The target was a HicA family toxin from a type II toxin-antitoxin system of Treponema, and the binder was a nanobody.

Target sequence: MSSKEIVRILKDNGFVLIGQKGSHQKWHNAELGATTIVPCHGNNQLPIGTLYSIIRASKLEKSLFGF

Starting nanobody: QVQLVESGGGMVQPGGSLRLSCAASGFTFSDYSMVWVRRAPGKGPEWVSTIFEAGGTTNYADSVKGRFTISRDNAKNTLYLQMNSLKPEDTALYYCAAYNLDTGVLHWGQGTQVTVSS

Predicted complex (target, then binder):
């Protein structure tokens, strides 16, 4: 799963882009009280551990990401 | 006291234009990234656009690219959203938000209504 695919899911689920440092975008959902950081490296697949960390911090159900 | 006050909303026909403003006070505006978010009736929040502290970097949701332009005037502590070619699906309550990347502080406005209907 690439950073573009993850960002699309975040956008569809109420996350807003609040900032960026280098290639790392910070996405925030005020209703969930959640902030997650996405390393944006184009279409490259993210390591599975990085993907789980993004999902966990998002407080979204992992099924939204296909798990 | 921190305040973010949106204005410039109203009713407009499809294809029309509106310019939203967000007046900021009570904090150092130039230290904050600024965000427009909208809520359509019965829907959750949708990210619209973000402009970073210096004003040179902007990001847009795909649904508004080419139609909306975010800008800021740090001397006037004001954020803007120029909305052109408006569509009925742009109907929403539009909020501004301010985020300080260094401190993690986040402020929200109360919103201004935009209604696009014939």

The site lay mainly on the target's strands, at V16 to K21 and H24 to H28, with neighbouring helix and loop residues. Numbering ran sequentially along each chain, without an antibody scheme. Every structure, and every verdict on whether binding rose, fell or held, came from computation rather than measurement.

## Mutant 1: N59I and Y99V

The starting nanobody served as our first working design. Combining N59I in CDR2 with Y99V in CDR3 was predicted to diminish binding. Both replacements removed hydrogen-bonding groups, but neither design could be placed reliably on the target, so contacts offered no explanation.

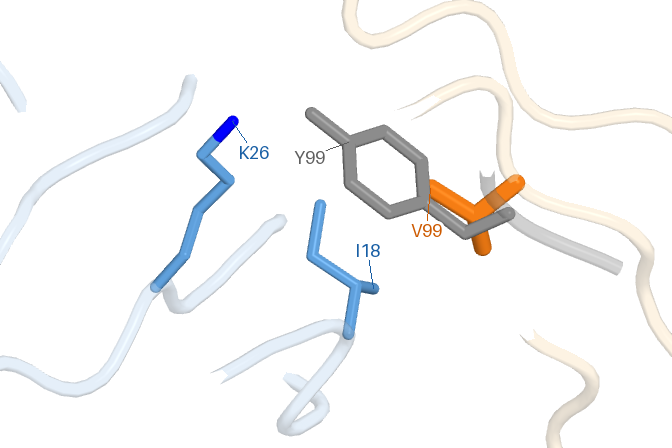
Y99V is shown with target I18 and K26, the old side chain in gray, the new in orange and target residues in blue. The close-ups each come from a single predicted structure, whose polar contacts are dashed; the text goes by what most predictions agree on, which may be fewer bonds.

## Mutant 2: V35S

With V35S in CDR1, the modelled interface deteriorated. A small hydrophobic side chain became polar, though the binding geometry remained too uncertain to show what was lost. Valine stayed.

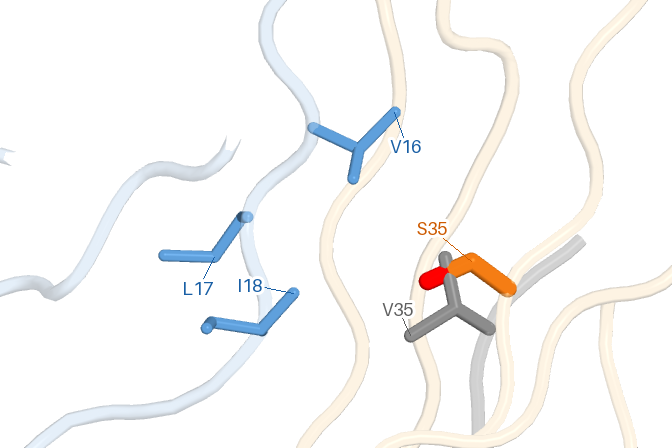
V35S is shown with target V16, L17 and I18.

## Mutant 3: F52Y

Next came F52Y in CDR2, which was predicted to diminish binding. It added only a hydroxyl, and without a dependable model of the complex, the cause stayed open.

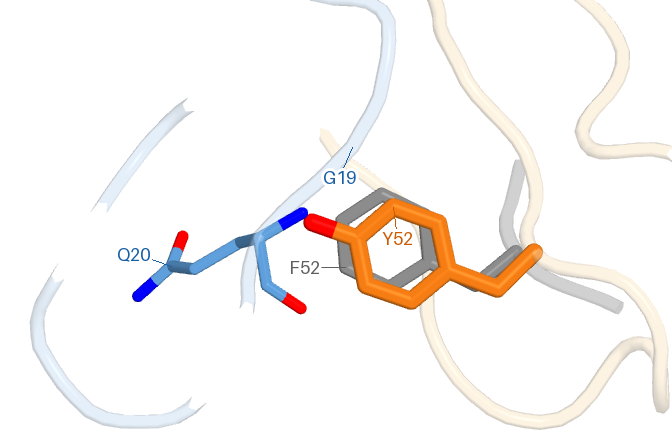
F52Y appears with target G19 and Q20.

## Mutant 4: S33N and T50R

Pairing S33N in CDR1 with T50R in CDR2 made the modelled interface deteriorate. Both side chains grew and one gained a positive charge, but their contacts could not be established.

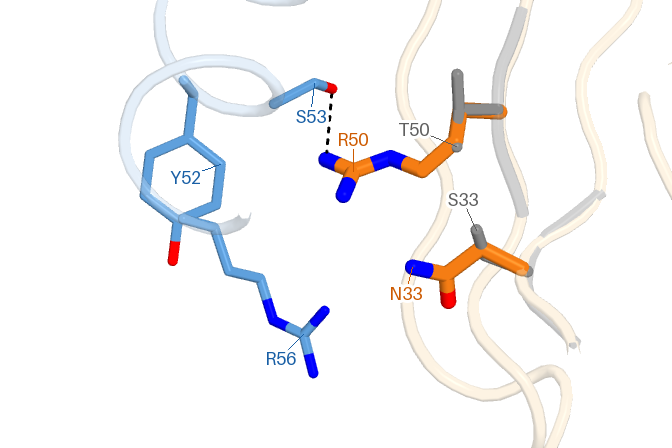
T50R and S33N appear with target Y52, S53 and R56, with the old binder laid onto the new pose.

## Mutant 5: S33M and T50A

At the same positions, S33M and T50A were predicted to diminish binding. Two hydroxyls disappeared, again with no trustworthy geometry to interpret. The start remained the working design.

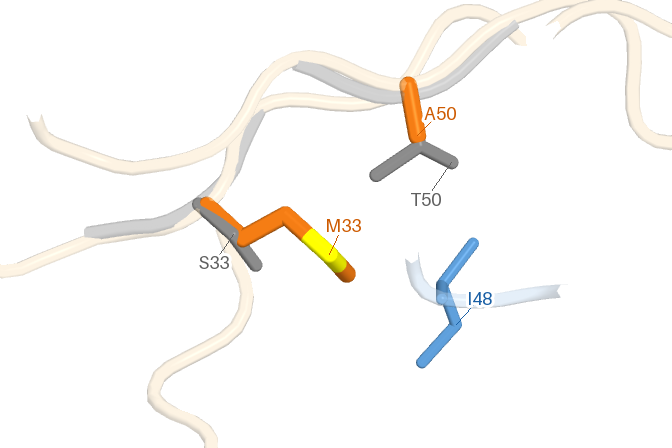
S33M and T50A appear with target I48, with the old binder laid onto the new pose.

## Mutant 6: L101W

With L101W in CDR3, the modelled interface improved greatly. The nanobody now took a well-defined position, with W101 resting against target G19, Q20, K21 and K26. The broad indole probably covered the exposed backbone at the glycine and the lysines' hydrocarbon stems better than leucine could. This became the working design.

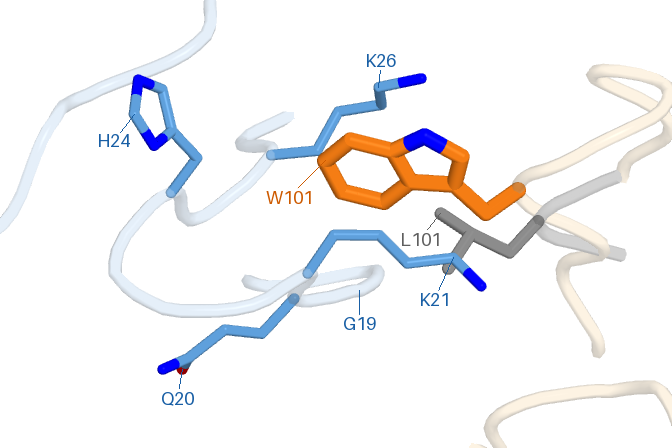
L101W is shown with target G19, Q20, K21, H24 and K26.

## Mutant 7: N59Y

N59Y in CDR2 left predicted binding about the same. Tyrosine kept asparagine's contact with target L17 and added a hydrogen bond to target Q20. Such a bond may merely replace one with water, and the mutant was set aside.

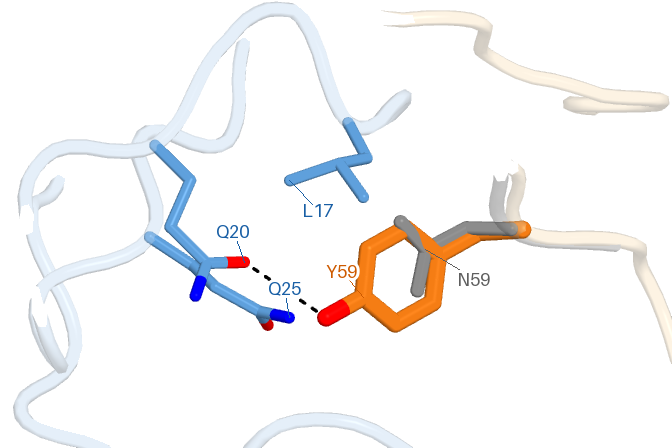
N59Y is shown with target L17, Q20 and Q25.

## Mutant 8: S33M and T50V

Together, S33M and T50V were predicted to diminish binding sharply. In the working design, S33 and T50 hydrogen-bonded to the backbone of target I18 and L17 respectively, and T50 also lay against L17. Neither new side chain could form those bonds, which plausibly explained why the mutant had no reliable placement, although the two effects could not be separated.

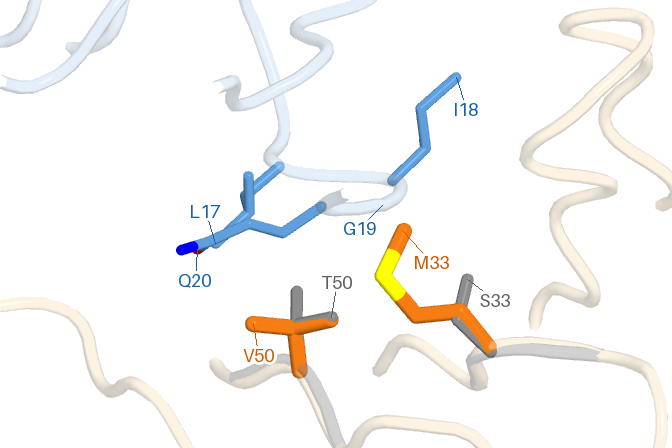
T50V and S33M appear with target L17, I18, G19 and Q20, with the mutant laid onto the earlier design's pose.

## Mutant 9: Y99W

With Y99W in CDR3, the modelled interface deteriorated severely. Tyrosine had leaned on target I18 and K26 and hydrogen-bonded to that lysine. With tryptophan the whole arrangement became uncertain, perhaps because the larger ring did not fit.

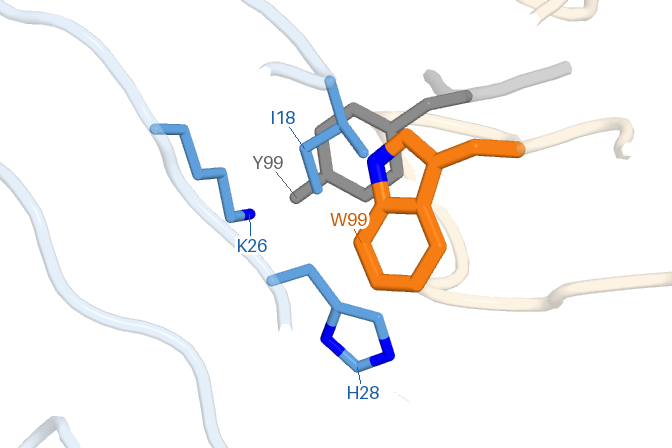
Y99W is shown with target I18, K26 and H28.

## Mutant 10: S33N and Y99I

The combination of S33N and Y99I was predicted to diminish binding greatly. N33 preserved the hydrogen bond to the backbone of target I18, while I99 kept contact with I18 but lost target K26. Binder V35 also came away from I18, although the backbone of binder W101 gained a hydrogen bond to K26. Poorer packing around I18 may have outweighed that gain.

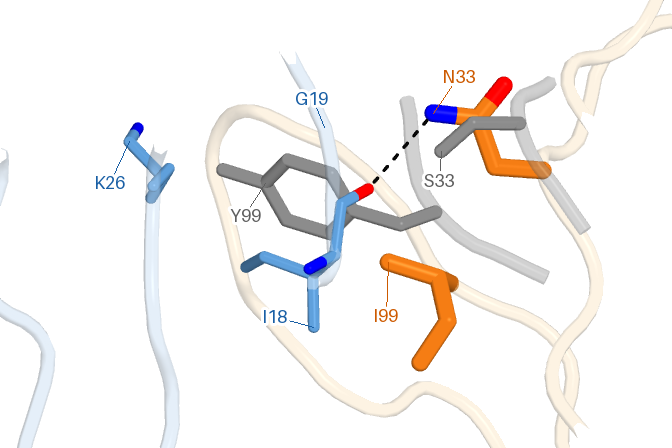
Y99I and S33N appear with target I18, G19 and K26.

## Mutant 11: Y99G

Y99G removed the side chain altogether, and the modelled interface improved. Glycine only grazed target I18 and gave up tyrosine's contacts with target K26. Binder D102 lost its salt bridge to target K21, and binder L106 left target H28.

In exchange, binder W101 reached target H24 and Q25, and its backbone hydrogen-bonded to K26. Glycine may have freed the loop to seat the tryptophan more closely. This mutant became the working design.

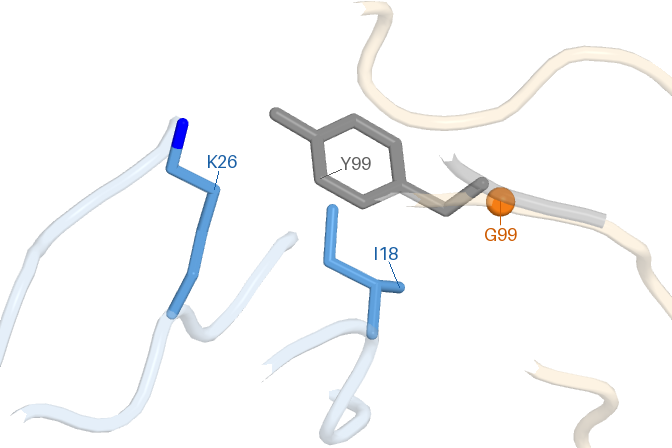
Y99G is shown with target I18 and K26.

## Mutant 12: F52L and G99Y

F52L, together with the reversion G99Y, was predicted to boost binding. Leucine kept phenylalanine's contacts with target G19 and Q20 but not L17. Binder Y99 regained target I18 and K26, binder L106 returned to target H28, and W101 surrendered its recent gains.

This new working design differed from mutant 6 only by F52L, so leucine earned the credit over that design. Its reduced contacts did not explain why.

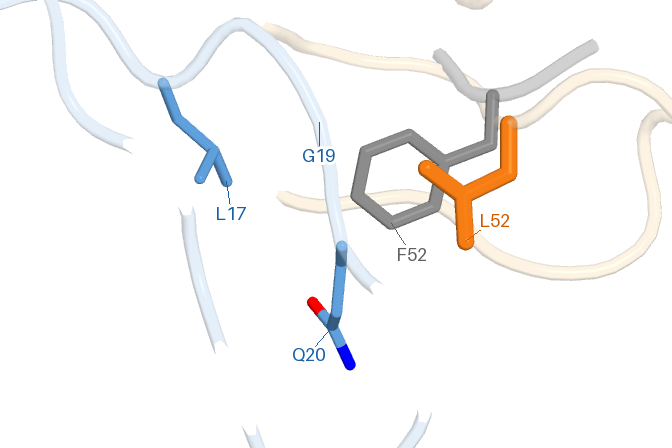
F52L is shown with target L17, G19 and Q20.

## Mutant 13: S33T and Y99V

Under S33T and Y99V, the modelled interface deteriorated sharply. T33 lost serine's hydrogen bond to the target backbone, merely brushing I18 and G19, and V99 retained target I18 without K26. As in mutant 10, binder V35 left I18 while the W101 backbone bonded to K26. Both new side chains branched close to the backbone, which may have hindered a close fit.

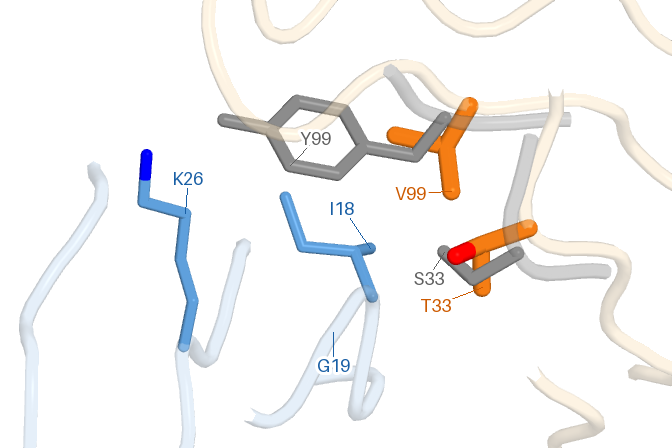
Y99V and S33T appear with target I18, G19 and K26.

## Mutant 14: A54D

A54D in CDR2 left the modelled interface essentially unchanged. Neither residue made lasting contact with the target, so the added charge presumably had no partner. Alanine stayed.

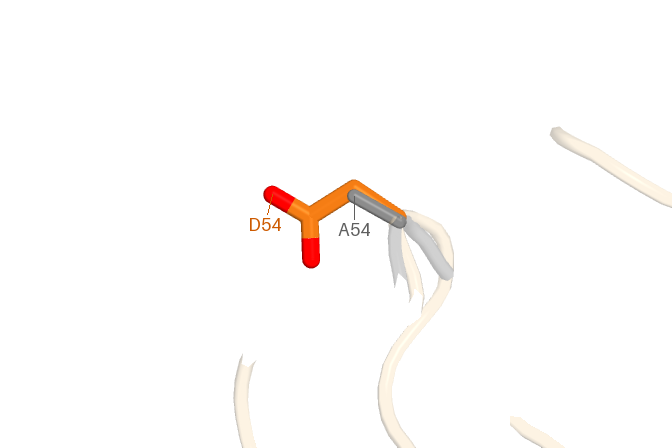
A54D is shown with no target residue close enough to draw.

## Mutant 15: N59L and L106Y

N59L in CDR2 and L106Y in CDR3 were jointly predicted to diminish binding. Position 59 still met target L17, and position 106 still met target H28. The contacts therefore revealed neither the cause nor the replacement responsible.

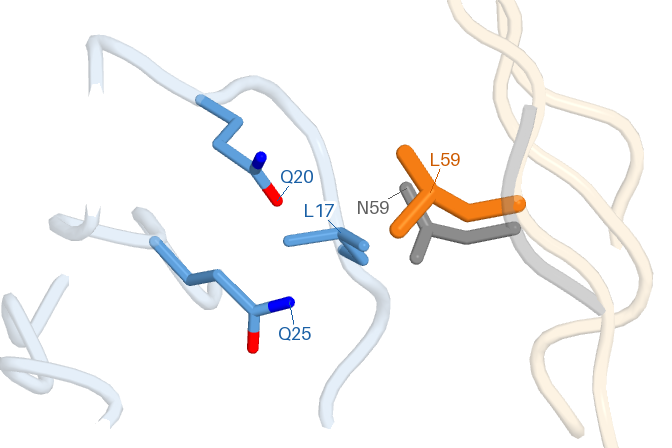
N59L is shown with target L17, Q20 and Q25.

## Mutant 16: S33N and Y99G

With S33N and Y99G, predicted binding held roughly steady, and the working design stood. N33 kept the bond to the backbone of target I18. Glycine again traded tyrosine's contacts, and that of binder L106 with target H28, for W101 contacts with target H24, Q25 and the side of K26 facing its backbone.

Since asparagine was tolerated here, isoleucine looked the likelier problem in mutant 10, though those designs also differed at position 52.

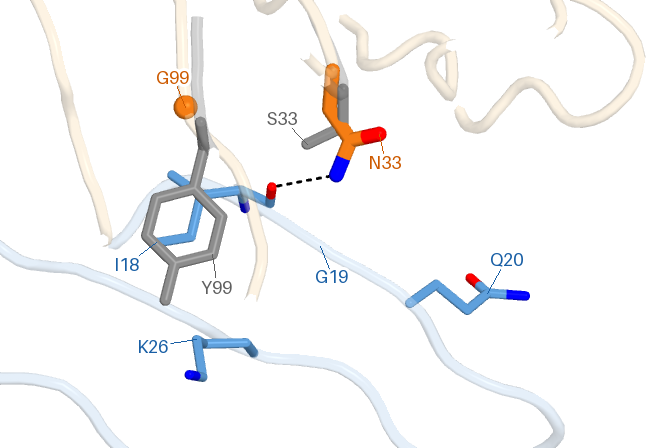
S33N and Y99G appear with target I18, G19, Q20 and K26.

## Mutant 17: N59Y and G104D

When N59Y was paired with G104D in CDR3, the modelled interface improved, and both were kept. Y59 retained target L17 and added packing and a hydrogen bond with target Q20. Where glycine had lacked a steady partner, D104 formed a salt bridge with target K26. Binder W101 also reached target H24, and binder D102 paired again with target K21.

N59Y alone had been neutral in an earlier background, which pointed toward charge pairing as the benefit, but G104D was never tested alone.

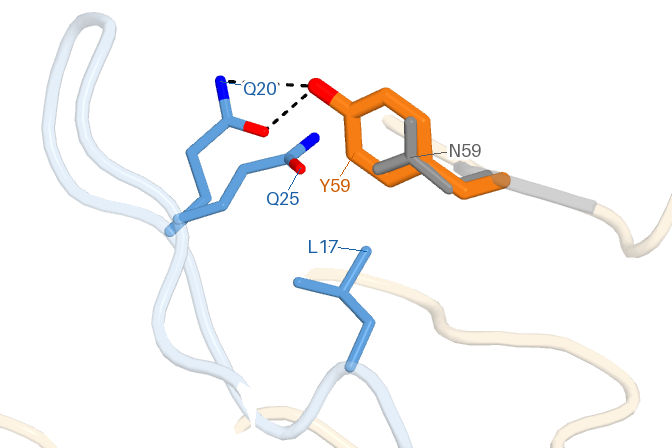
N59Y appears with target L17, Q20 and Q25.

## What the target favored

Mutant 17 was the best design overall. It carried F52L, N59Y, L101W and G104D, and its modelled interface was well defined and far better than the start's.

Final nanobody: QVQLVESGGGMVQPGGSLRLSCAASGFTFSDYSMVWVRRAPGKGPEWVSTILEAGGTTYYADSVKGRFTISRDNAKNTLYLQMNSLKPEDTALYYCAAYNWDTDVLHWGQGTQVTVSS

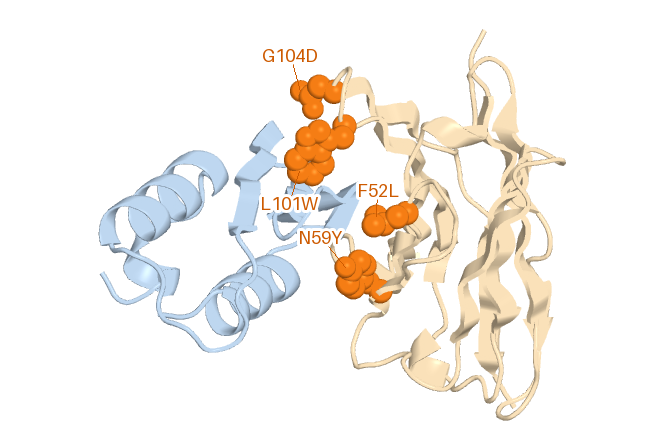
The final complex is shown with the target in pale blue, the binder in pale orange and side chains differing from the start as orange spheres.

Above all, the predictions favored tryptophan at binder position 101, spread across target G19 to K21, H24 and K26. They favored hydrogen-bonding side chains at 33 and 50, serine and threonine, against the target's strand backbone, with valine at 35 on target I18 and leucine at 52 beside target Q20. The best design added tyrosine at 59 and had aspartates at 102 and 104 facing the target's lysines, with L106 on target H28.

The framework, never varied, also made contacts: V37 and W47 met the hydrophobic patch around target V16, while R39 and P45 engaged target E31.

At binder position 99, the predictions accepted either tyrosine or glycine. They disfavored tryptophan there, serine at 35 and tyrosine at 52. Every mutant with valine or isoleucine at 99, or with both 33 and 50 replaced, also fared worse, although those warnings rested on paired replacements.